# Antibody design against a Segatella copri helix-turn-helix protein

The target was the helix-turn-helix type 11 domain-containing protein from Segatella copri.

Target sequence: MAINQLNKYVWLVETIHRAKKRGGITLKEIQSRWLDSDLSEGTELSRRTFINNIHSIEELFEINIECGSGYRYNIEYGDCFEEGSTRSWCSR

Starting antibody Fv, numbered sequentially along each chain: VH: EVQLQQSGPVLVKPGASVKISCKASGYNFTRGFIHWVRQSNGKSLEWIGRIRPYNGKTSYKHNFKDKASLTVDKSSSTAYMELHSLTSEDSAVYYCARTFPGYWGQGTTLTVSS VL: QAVVTQESALTTSPGETVTLTCRSSTGAITDDDNVNWVQEKPDHLFTGLIAGTIIRLPGVPARFSGSLIGDKAALTITGAQTEDEAIYFCALFQDGKLVFGGGTKLTVL

Predicted structure:
Amino acid sequence: MAINQLNKYVWLVETIHRAKKRGGITLKEIQSRWLDSDLSEGTELSRRTFINNIHSIEELFEINIECGSGYRYNIEYGDCFEEGSTRSWCSR
Amino acid sequence: EVQLQQSGPVLVKPGASVKISCKASGYNFTRGFIHWVRQSNGKSLEWIGRIRPYNGKTSYKHNFKDKASLTVDKSSSTAYMELHSLTSEDSAVYYCARTFPGYWGQGTTLTVSS
Amino acid sequence: QAVVTQESALTTSPGETVTLTCRSSTGAITDDDNVNWVQEKPDHLFTGLIAGTIIRLPGVPARFSGSLIGDKAALTITGAQTEDEAIYFCALFQDGKLVFGGGTKLTVL
Repeated sequence: MAINQLNKYVWLVETIHRAKKRGGITLKEIQSRWLDSDLSEGTELSRRTFINNIHSIEELFEINIECGSGYRYNIEYGDCFEEGSTRSWCSR
Repeated sequence: EVQLQQSGPVLVKPGASVKISCKASGYNFTRGFIHWVRQSNGKSLEWIGRIRPYNGKTSYKHNFKDKASLTVDKSSSTAYMELHSLTSEDSAVYYCARTFPGYWGQGTTLTVSS
Repeated sequence: QAVVTQESALTTSPGETVTLTCRSSTGAITDDDNVNWVQEKPDHLFTGLIAGTIIRLPGVPARFSGSLIGDKAALTITGAQTEDEAIYFCALFQDGKLVFGGGTKLTVL
């Protein structure tokens, strides 16, 4: 239970980060990819749950996630984020 | 070692404004948030609001929207809370905290003598 | 507006396991919520214990754990120590805002 919640957070961060090259990712796109993932086990990701998770992620992982043009979410920050590893976050 | 060093205790009269500082060190100040919390008589904690130092965006508890103003100075890695129109009800210890609930400042005692 | 409720006081003994709870007036606390736990010791010494309901912060002793139990968030101290005598606050983090509980005074005799 606790580990699944952390795995969901990592999945969300990686999903948003990977969309950086395309100008970010919308909530609709995140929801679709979530349902396709094994981690979801077929359970939908509601808007309320997503917003709560994003706020928690920003506090726990010390990153800035912004919703910009076209309602696209990005990790908006001067530090880099390395794909696939939470341990490499926020290097200068 | 993350440290949050707050300004010293303040004694003021009703109607005054005060500005409390919170100087951060030991981490990248532009990451995450600075939260402000107060502890009044009876030992309850009240969340006042938070500020994102990266861009200065704030969020306040509704009853503090007109009482508190949160700002940052990125060049000095310092967060500020200004409290307005003080009354004796505002007497409390005020804390800044980074990456809630992680790292807390030592607190700033505010006394508003009526 | 949510009201977050905690036991006002609990008493335990060294070596015992004690569980503190945190309840929201607006409904069950679920794994979609973020509950934080903070310890207050004398002279206003605040130490973060648990973030994200379950995540023990660096430097926090392993005897502290966070979980969900039924509708509530819980802080469990497995093998309480005399130095764990303190006031424990939970805070519910929703939509970028925090709501504190009233705090639980833990006495370790």

All structures and binding outcomes described here were predicted by computation, and none came from an assay.

## The light-chain loops and CDR-H1

Round 1 combined heavy-chain N28L in CDR-H1 with light-chain F93Q in CDR-L3. Predicted binding was reduced. Heavy-chain Asn28 had only grazed target Tyr77 and Asp79, whereas light-chain Phe93 had rested against His55, Ser56 and Glu59 on a target helix. Exchanging that broad aromatic surface for a flexible amide seemed the likelier cause, but the variant could not be placed reliably on the target, so its contacts were unknown. The starting antibody remained the working design.

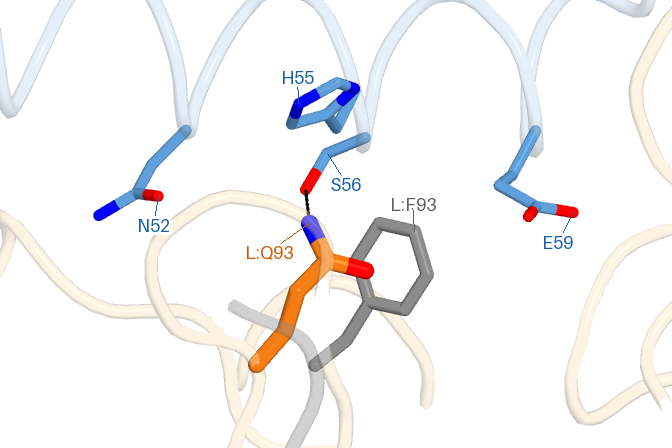
Light-chain F93Q, with the old side chain in gray, the new one in orange, and target Asn52, His55, Ser56 and Glu59 in blue. Each close-up shows one of several predicted models, with close polar atoms joined by dashes; the text counts only contacts that most of the models share.

Round 2 paired heavy-chain F33A in CDR-H1 with light-chain N34V in CDR-L1. Computed binding went up. Heavy-chain Phe33 had lain against target Glu58 and Glu59, while the alanine only brushed Glu59 and Asn64. Light-chain Asn34 had hydrogen-bonded to target Ser56; the valine gave up that bond and sat against both Ser56 and Asn52.

Elsewhere, heavy-chain Thr30 gained a hydrogen bond to the target Asp79 backbone, and heavy-chain Tyr54 gained one to target Glu76. The losses included a salt bridge between heavy-chain Arg50 and target Glu59. Removing a bulky ring from beside acidic residues may have let the loops settle differently, though neither mutation could be credited alone. Both entered the working design.

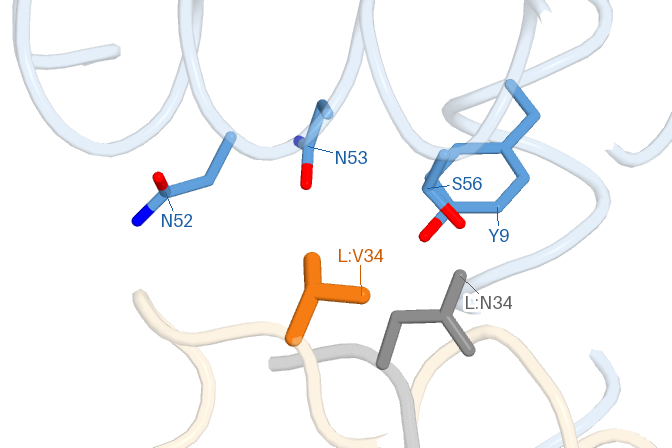
Light-chain N34V beside target Tyr9, Asn52, Asn53 and Ser56.

## The heavy chain around target Glu58, Asn64 and Glu66

In round 3, heavy-chain Y27D in CDR-H1 and R52T in CDR-H2 were predicted to be very damaging. Heavy-chain Tyr27 had made no lasting target contact. Heavy-chain Arg52, however, had formed salt bridges with target Glu58 on the helix and Glu66 on a strand, while also touching Asn64. Threonine is short and neutral, so it probably could not link those acidic sites. No dependable binding position emerged, and the pair was dropped.

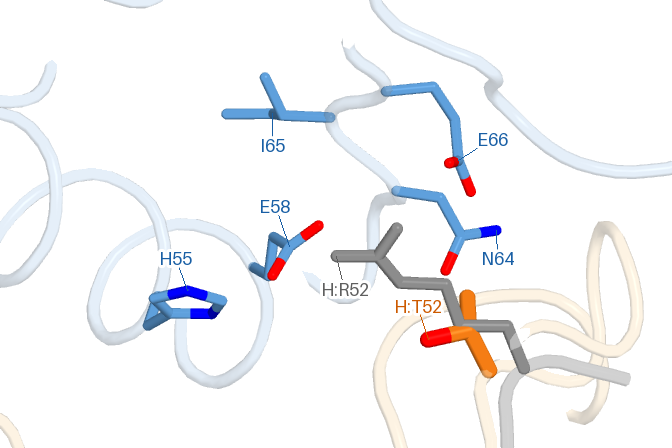
Heavy-chain R52T laid onto the earlier design's pose, with target His55, Glu58, Asn64, Ile65 and Glu66.

Round 4 introduced heavy-chain R31A and A33R in CDR-H1, together with N55H in CDR-H2. The modelled interaction got weaker. Heavy-chain Arg31 had hydrogen-bonded to the backbone of target Phe61 and Glu62, which an alanine side chain cannot do, and heavy-chain Asn55 had bonded to target Glu66. A33R also put bulk back near target Glu59 and Asn64. Any of these could have contributed, and the new complex was too uncertain to distinguish them. The working design stayed as it was.

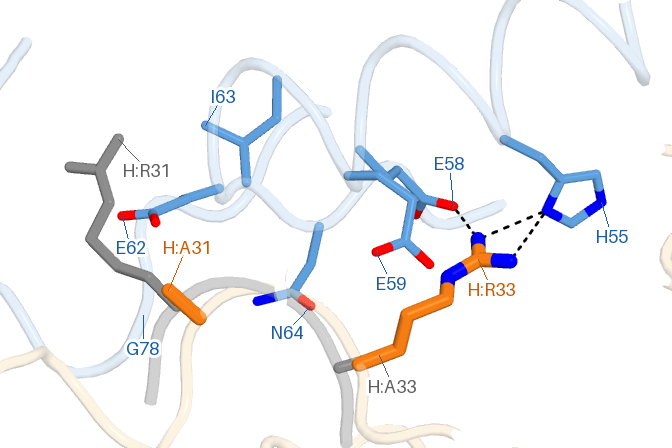
Heavy-chain R31A and A33R near target Glu58, Glu59, Glu62, Ile63 and Asn64.

Round 5 brought together heavy-chain R52I and Y54H with light-chain V34L, and computed binding went down sharply. Isoleucine offered no charge to replace the salt bridges of heavy-chain Arg52. Histidine may also have disturbed the contacts of heavy-chain Tyr54 with target Glu76 and Gly78, while the larger light-chain leucine may have crowded target Asn52 and Ser56. Without a trustworthy structure these remained inferences. None of the mutations was kept.

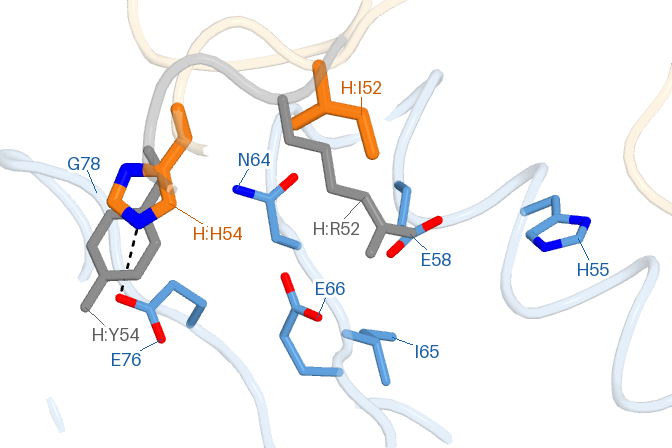
Heavy-chain Y54H and R52I with target Glu58, Asn64, Glu66, Glu76 and Gly78.

Round 6 tested heavy-chain Y27F and R52Y. Predicted binding was greatly reduced, and the pair was discarded. The variant's placement was again unresolved, but Y27F merely removed a hydroxyl from a residue with no regular target contact. Suspicion therefore fell on heavy-chain position 52, where small polar, aliphatic and aromatic replacements had all accompanied large predicted losses. All of them lacked a positive charge.

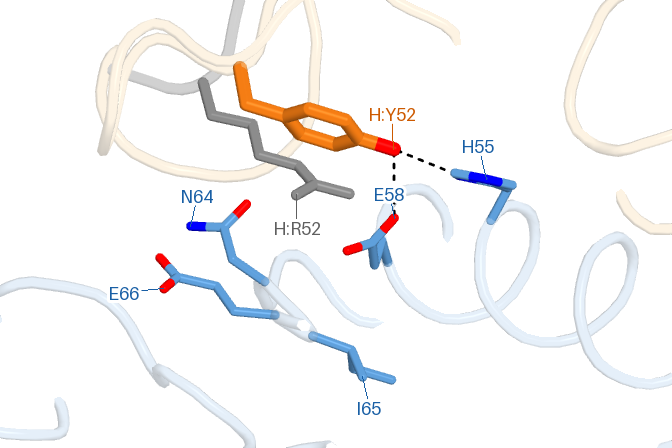
Heavy-chain R52Y among target His55, Glu58, Asn64, Ile65 and Glu66.

## The target's Glu62 loop and N-terminal helix

Round 7 changed CDR-H3 with heavy-chain T99K and P101L, a pair predicted to be tolerated, leaving binding about the same. Heavy-chain Thr99 had hydrogen-bonded to target Glu62, and the lysine formed a salt bridge with that same residue. Neither proline nor leucine at heavy-chain position 101 steadily engaged the target. Heavy-chain Arg50 gained a hydrogen bond to target His55, but CDR-H1 lost bonds to target Asp79 and Asn64. The gains and losses may have cancelled, and the mutations were not carried forward.

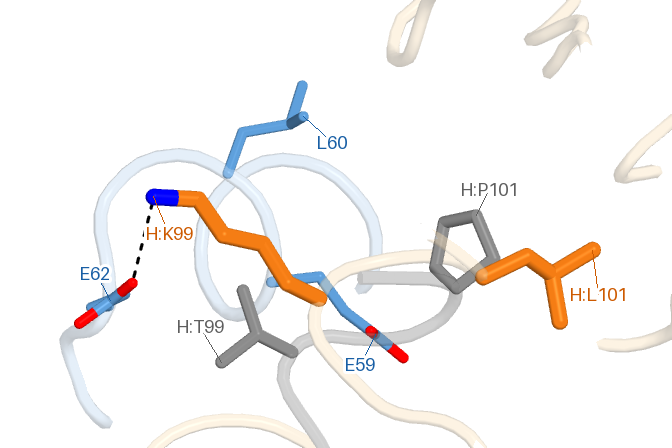
Heavy-chain T99K and P101L beside target Glu59, Leu60 and Glu62.

In round 8, light-chain I54L and L57N, both in CDR-L2, made the modelled interaction much weaker. Light-chain Ile54 had nestled against Ala2 and Gln5 in the target's N-terminal helix, and light-chain Leu57 had just reached target Leu60. Leucine branches differently from isoleucine, and asparagine is polar, so either change might have spoiled a close nonpolar fit. No reliable complex was available to check this, and both were set aside.

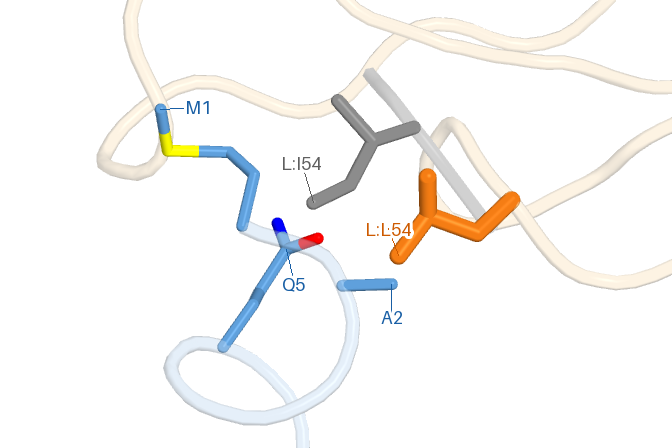
Light-chain I54L next to target Met1, Ala2 and Gln5.

Round 9 combined heavy-chain R98K and T99H in CDR-H3 with light-chain I55W in CDR-L2. The set was predicted to be very harmful. Target Glu62 had received a salt bridge from heavy-chain Arg98 and a hydrogen bond from heavy-chain Thr99, while light-chain Ile55 had leaned on target Tyr9. Round 7 had suggested that the threonine was replaceable, though not necessarily by histidine. Lysine's shorter reach and tryptophan's bulk were also plausible causes. The new contacts could not be established, and the working design was retained.

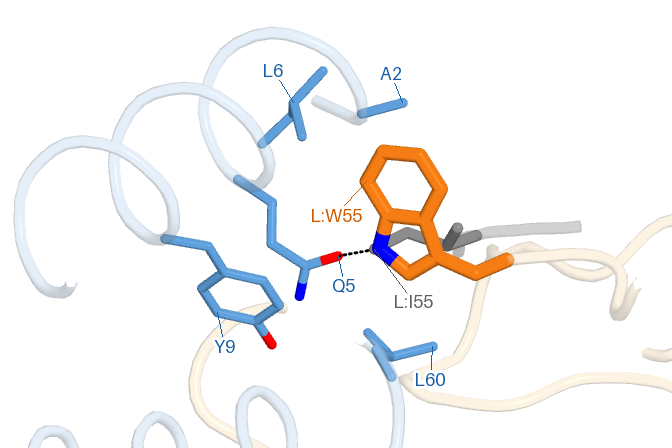
Light-chain I55W with target Ala2, Gln5, Leu6, Tyr9 and Leu60.

Round 10 made heavy-chain G32A in CDR-H1 and light-chain G52R in CDR-L2. Computed binding fell steeply. The backbone of heavy-chain Gly32 had hydrogen-bonded to target Asn64, and light-chain Gly52 had lightly contacted target Gln5, Tyr9 and Ser56. Glycine fits tight spaces and allows unusual backbone angles, so added side chains may have caused crowding or reshaped the loops. The variant had no well-defined binding position and was dropped.

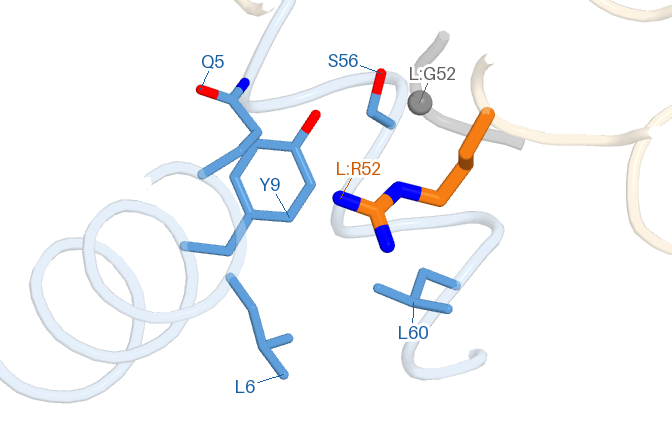
Light-chain G52R among target Gln5, Leu6, Tyr9, Ser56 and Leu60.

Round 11 paired heavy-chain P101R in CDR-H3 with light-chain D32N in CDR-L1. Predicted binding was greatly improved. Where the proline had made no lasting contact, heavy-chain Arg101 lay along target Glu62, formed a salt bridge with it and hydrogen-bonded to the Leu60 backbone. Light-chain Asn32 kept a backbone hydrogen bond to target Asn52 but lost the aspartate's contacts with Thr49.

The antibody also shifted on the target. Heavy-chain Arg52 exchanged its salt bridge to target Glu58 for one to Glu59 and bonded to the Ile63 backbone, while CDR-H1 lost backbone bonds to target Asn64. Arginine at heavy-chain position 101 supplied charge and hydrogen-bond donors that the leucine of round 7 lacked. That was an attractive explanation, although D32N and the shift could also have contributed. Both mutations were carried forward.

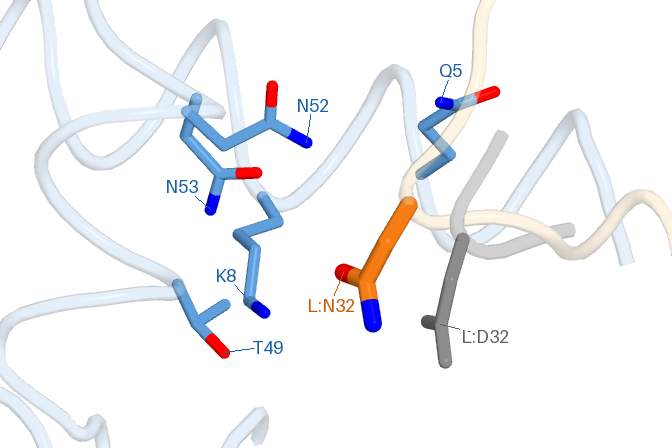
Light-chain D32N, with the old binder laid onto the new pose, near target Gln5, Lys8, Thr49, Asn52 and Asn53.

## Around the target helix bearing Asn52, Glu59 and Leu60

Round 12 tried heavy-chain R31K in CDR-H1 and F100L in CDR-H3. The modelled interaction became far weaker. Heavy-chain Arg31 had bonded to the backbone of target Phe61 and Glu62, and heavy-chain Phe100 had covered target Glu59 and Leu60. Lysine preserves charge but lacks arginine's flat array of donors, and leucine preserves hydrophobicity but lacks the ring. Shape therefore seemed to matter at one or both sites, though the variant could not be positioned with any certainty. Neither mutation was kept.

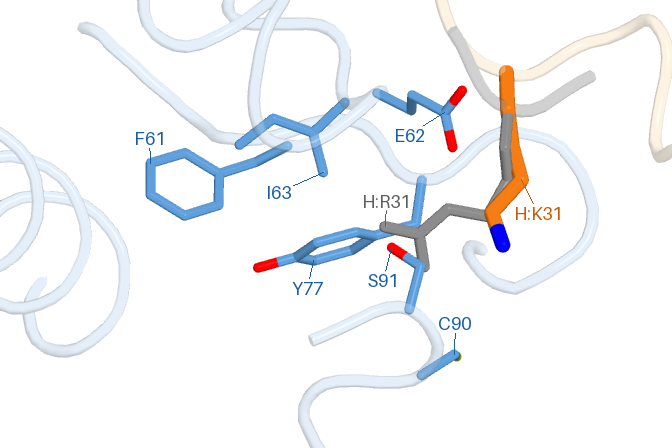
Heavy-chain R31K with target Phe61, Glu62, Ile63, Tyr77, Cys90 and Ser91.

Round 13 combined heavy-chain Y54G in CDR-H2, light-chain D33F in CDR-L1 and light-chain D95N in CDR-L3. Together they were predicted to be advantageous. Heavy-chain Tyr54 had rested on target Asn64 and Glu76, whereas the glycine only skimmed Asn64. Light-chain Phe33 preserved its predecessor's backbone bond to target Gln5. Light-chain Asn95 lost the aspartate's salt bridge to target Arg48, but kept a backbone bond to Asn52 and fitted more closely against it.

Nearby, light-chain Val34 and Thr53 gained contacts with target Tyr9 and Ala2, respectively. Better packing and less negative charge near an acidic site might have outweighed the losses, but no single mutation was isolated. All three joined the working design.

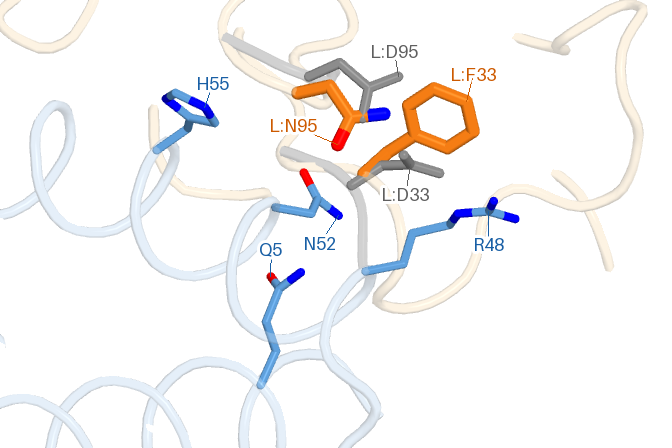
Light-chain D95N and D33F beside target Gln5, Arg48, Asn52 and His55.

With heavy-chain R52K and light-chain N95L in round 14, predicted binding was essentially unchanged. The lysine kept the hydrogen bond to target Asn64 and formed a salt bridge with Glu58, giving up the arginine's bridge to Glu59 and its bonds to the target backbone. Set beside the neutral replacements, this suggested that charge was the main requirement there. Light-chain Leu95 contacted target Asn52 much as asparagine had, since a backbone bond needs no polar side chain. Light-chain Val34 lost contact with target Leu60. The pair was not adopted.

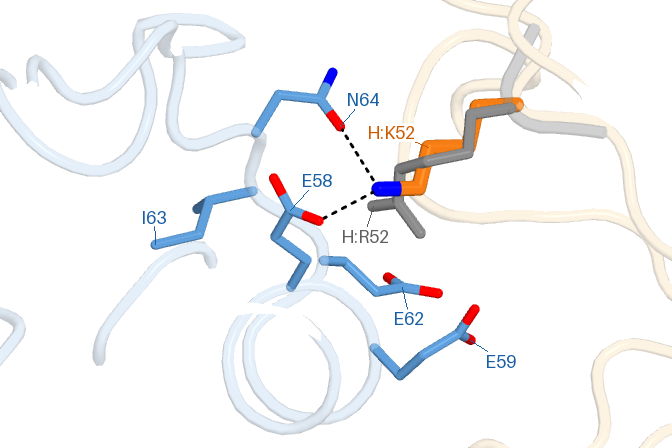
Heavy-chain R52K among target Glu58, Glu59, Glu62, Ile63 and Asn64.

Round 15 introduced heavy-chain K57S in CDR-H2 and F100Y in CDR-H3, and computed binding went down by a large margin. Heavy-chain Lys57 had formed a salt bridge with target Glu66, while the serine made no consistent contact. Heavy-chain Tyr100 still covered target Glu59 and Leu60. However, heavy-chain Arg31 no longer lay against target Glu62, nor light-chain Val34 against target Leu60. The missing salt bridge was the clearest candidate, although the added hydroxyl might have disturbed its neighbours. The working design was left unaltered.

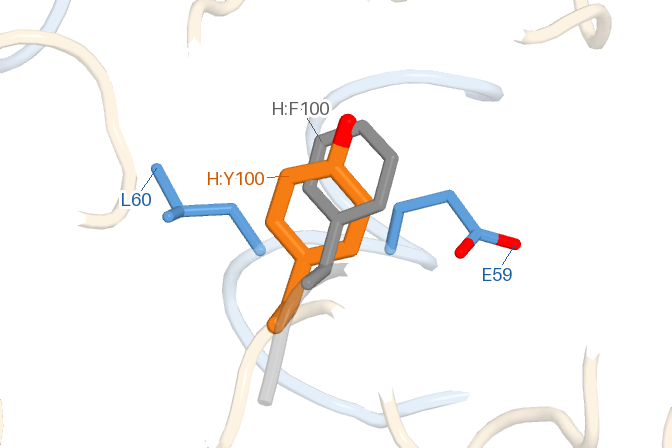
Heavy-chain F100Y next to target Glu59 and Leu60.

## The interface as a whole

The best design came from round 13, and its predicted binding was greatly improved over the start. It carried heavy-chain F33A, Y54G and P101R with light-chain D32N, D33F, N34V and D95N, and its interface was modelled with confidence.

Final design: VH: EVQLQQSGPVLVKPGASVKISCKASGYNFTRGAIHWVRQSNGKSLEWIGRIRPGNGKTSYKHNFKDKASLTVDKSSSTAYMELHSLTSEDSAVYYCARTFRGYWGQGTTLTVSS VL: QAVVTQESALTTSPGETVTLTCRSSTGAITDNFVVNWVQEKPDHLFTGLIAGTIIRLPGVPARFSGSLIGDKAALTITGAQTEDEAIYFCALFQNGKLVFGGGTKLTVL

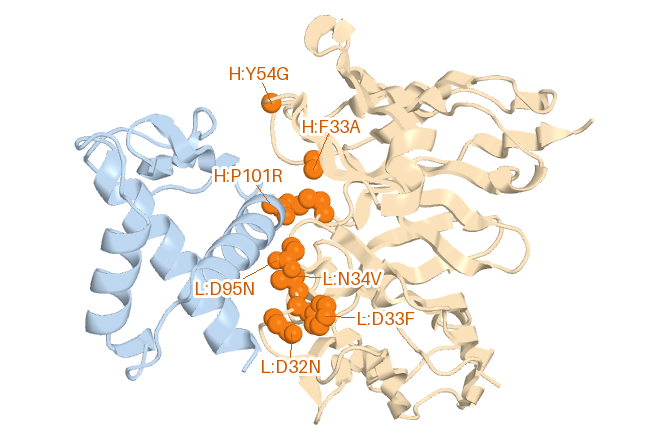
The whole final complex, with the target in pale blue, the binder in pale orange and the side chains that differ from the start as orange spheres.

The predictions favored a heavy chain that met the target's glutamates with positive charge and hydrogen-bond donors. Heavy-chain Arg31, Arg98 and Arg101 gathered around target Glu62 and the adjacent backbone. Heavy-chain position 52 suited arginine or lysine facing target Glu58 and Glu59, with heavy-chain His35 also bonding to Glu59. Heavy-chain Asn55 and Lys57 engaged target Glu66, and the ring of heavy-chain Phe100 covered target Glu59 and Leu60.

From the light chain, they favored close packing and backbone hydrogen bonds. Its aliphatic Val34, Ile54 and Ile55 met the target's N-terminal helix, and its aromatic Phe93 lay over target His55, Ser56 and Glu59. Neutral residues suited light-chain positions 32, 33 and 95, whose backbones bonded to target Gln5 or Asn52.

The predictions argued most consistently against a neutral residue at heavy-chain position 52. They also disfavored replacing heavy-chain Arg31, Lys57 or Phe100, removing the ring of light-chain Phe93, and adding bulk or changing shape in CDR-L2, although each of those changes came with other mutations. Positive charge alone was not enough, since variants with arginine at heavy-chain position 33 or light-chain position 52 had reduced predicted binding. Added arginine looked most useful where it could reach both a target carboxylate and the backbone beside it.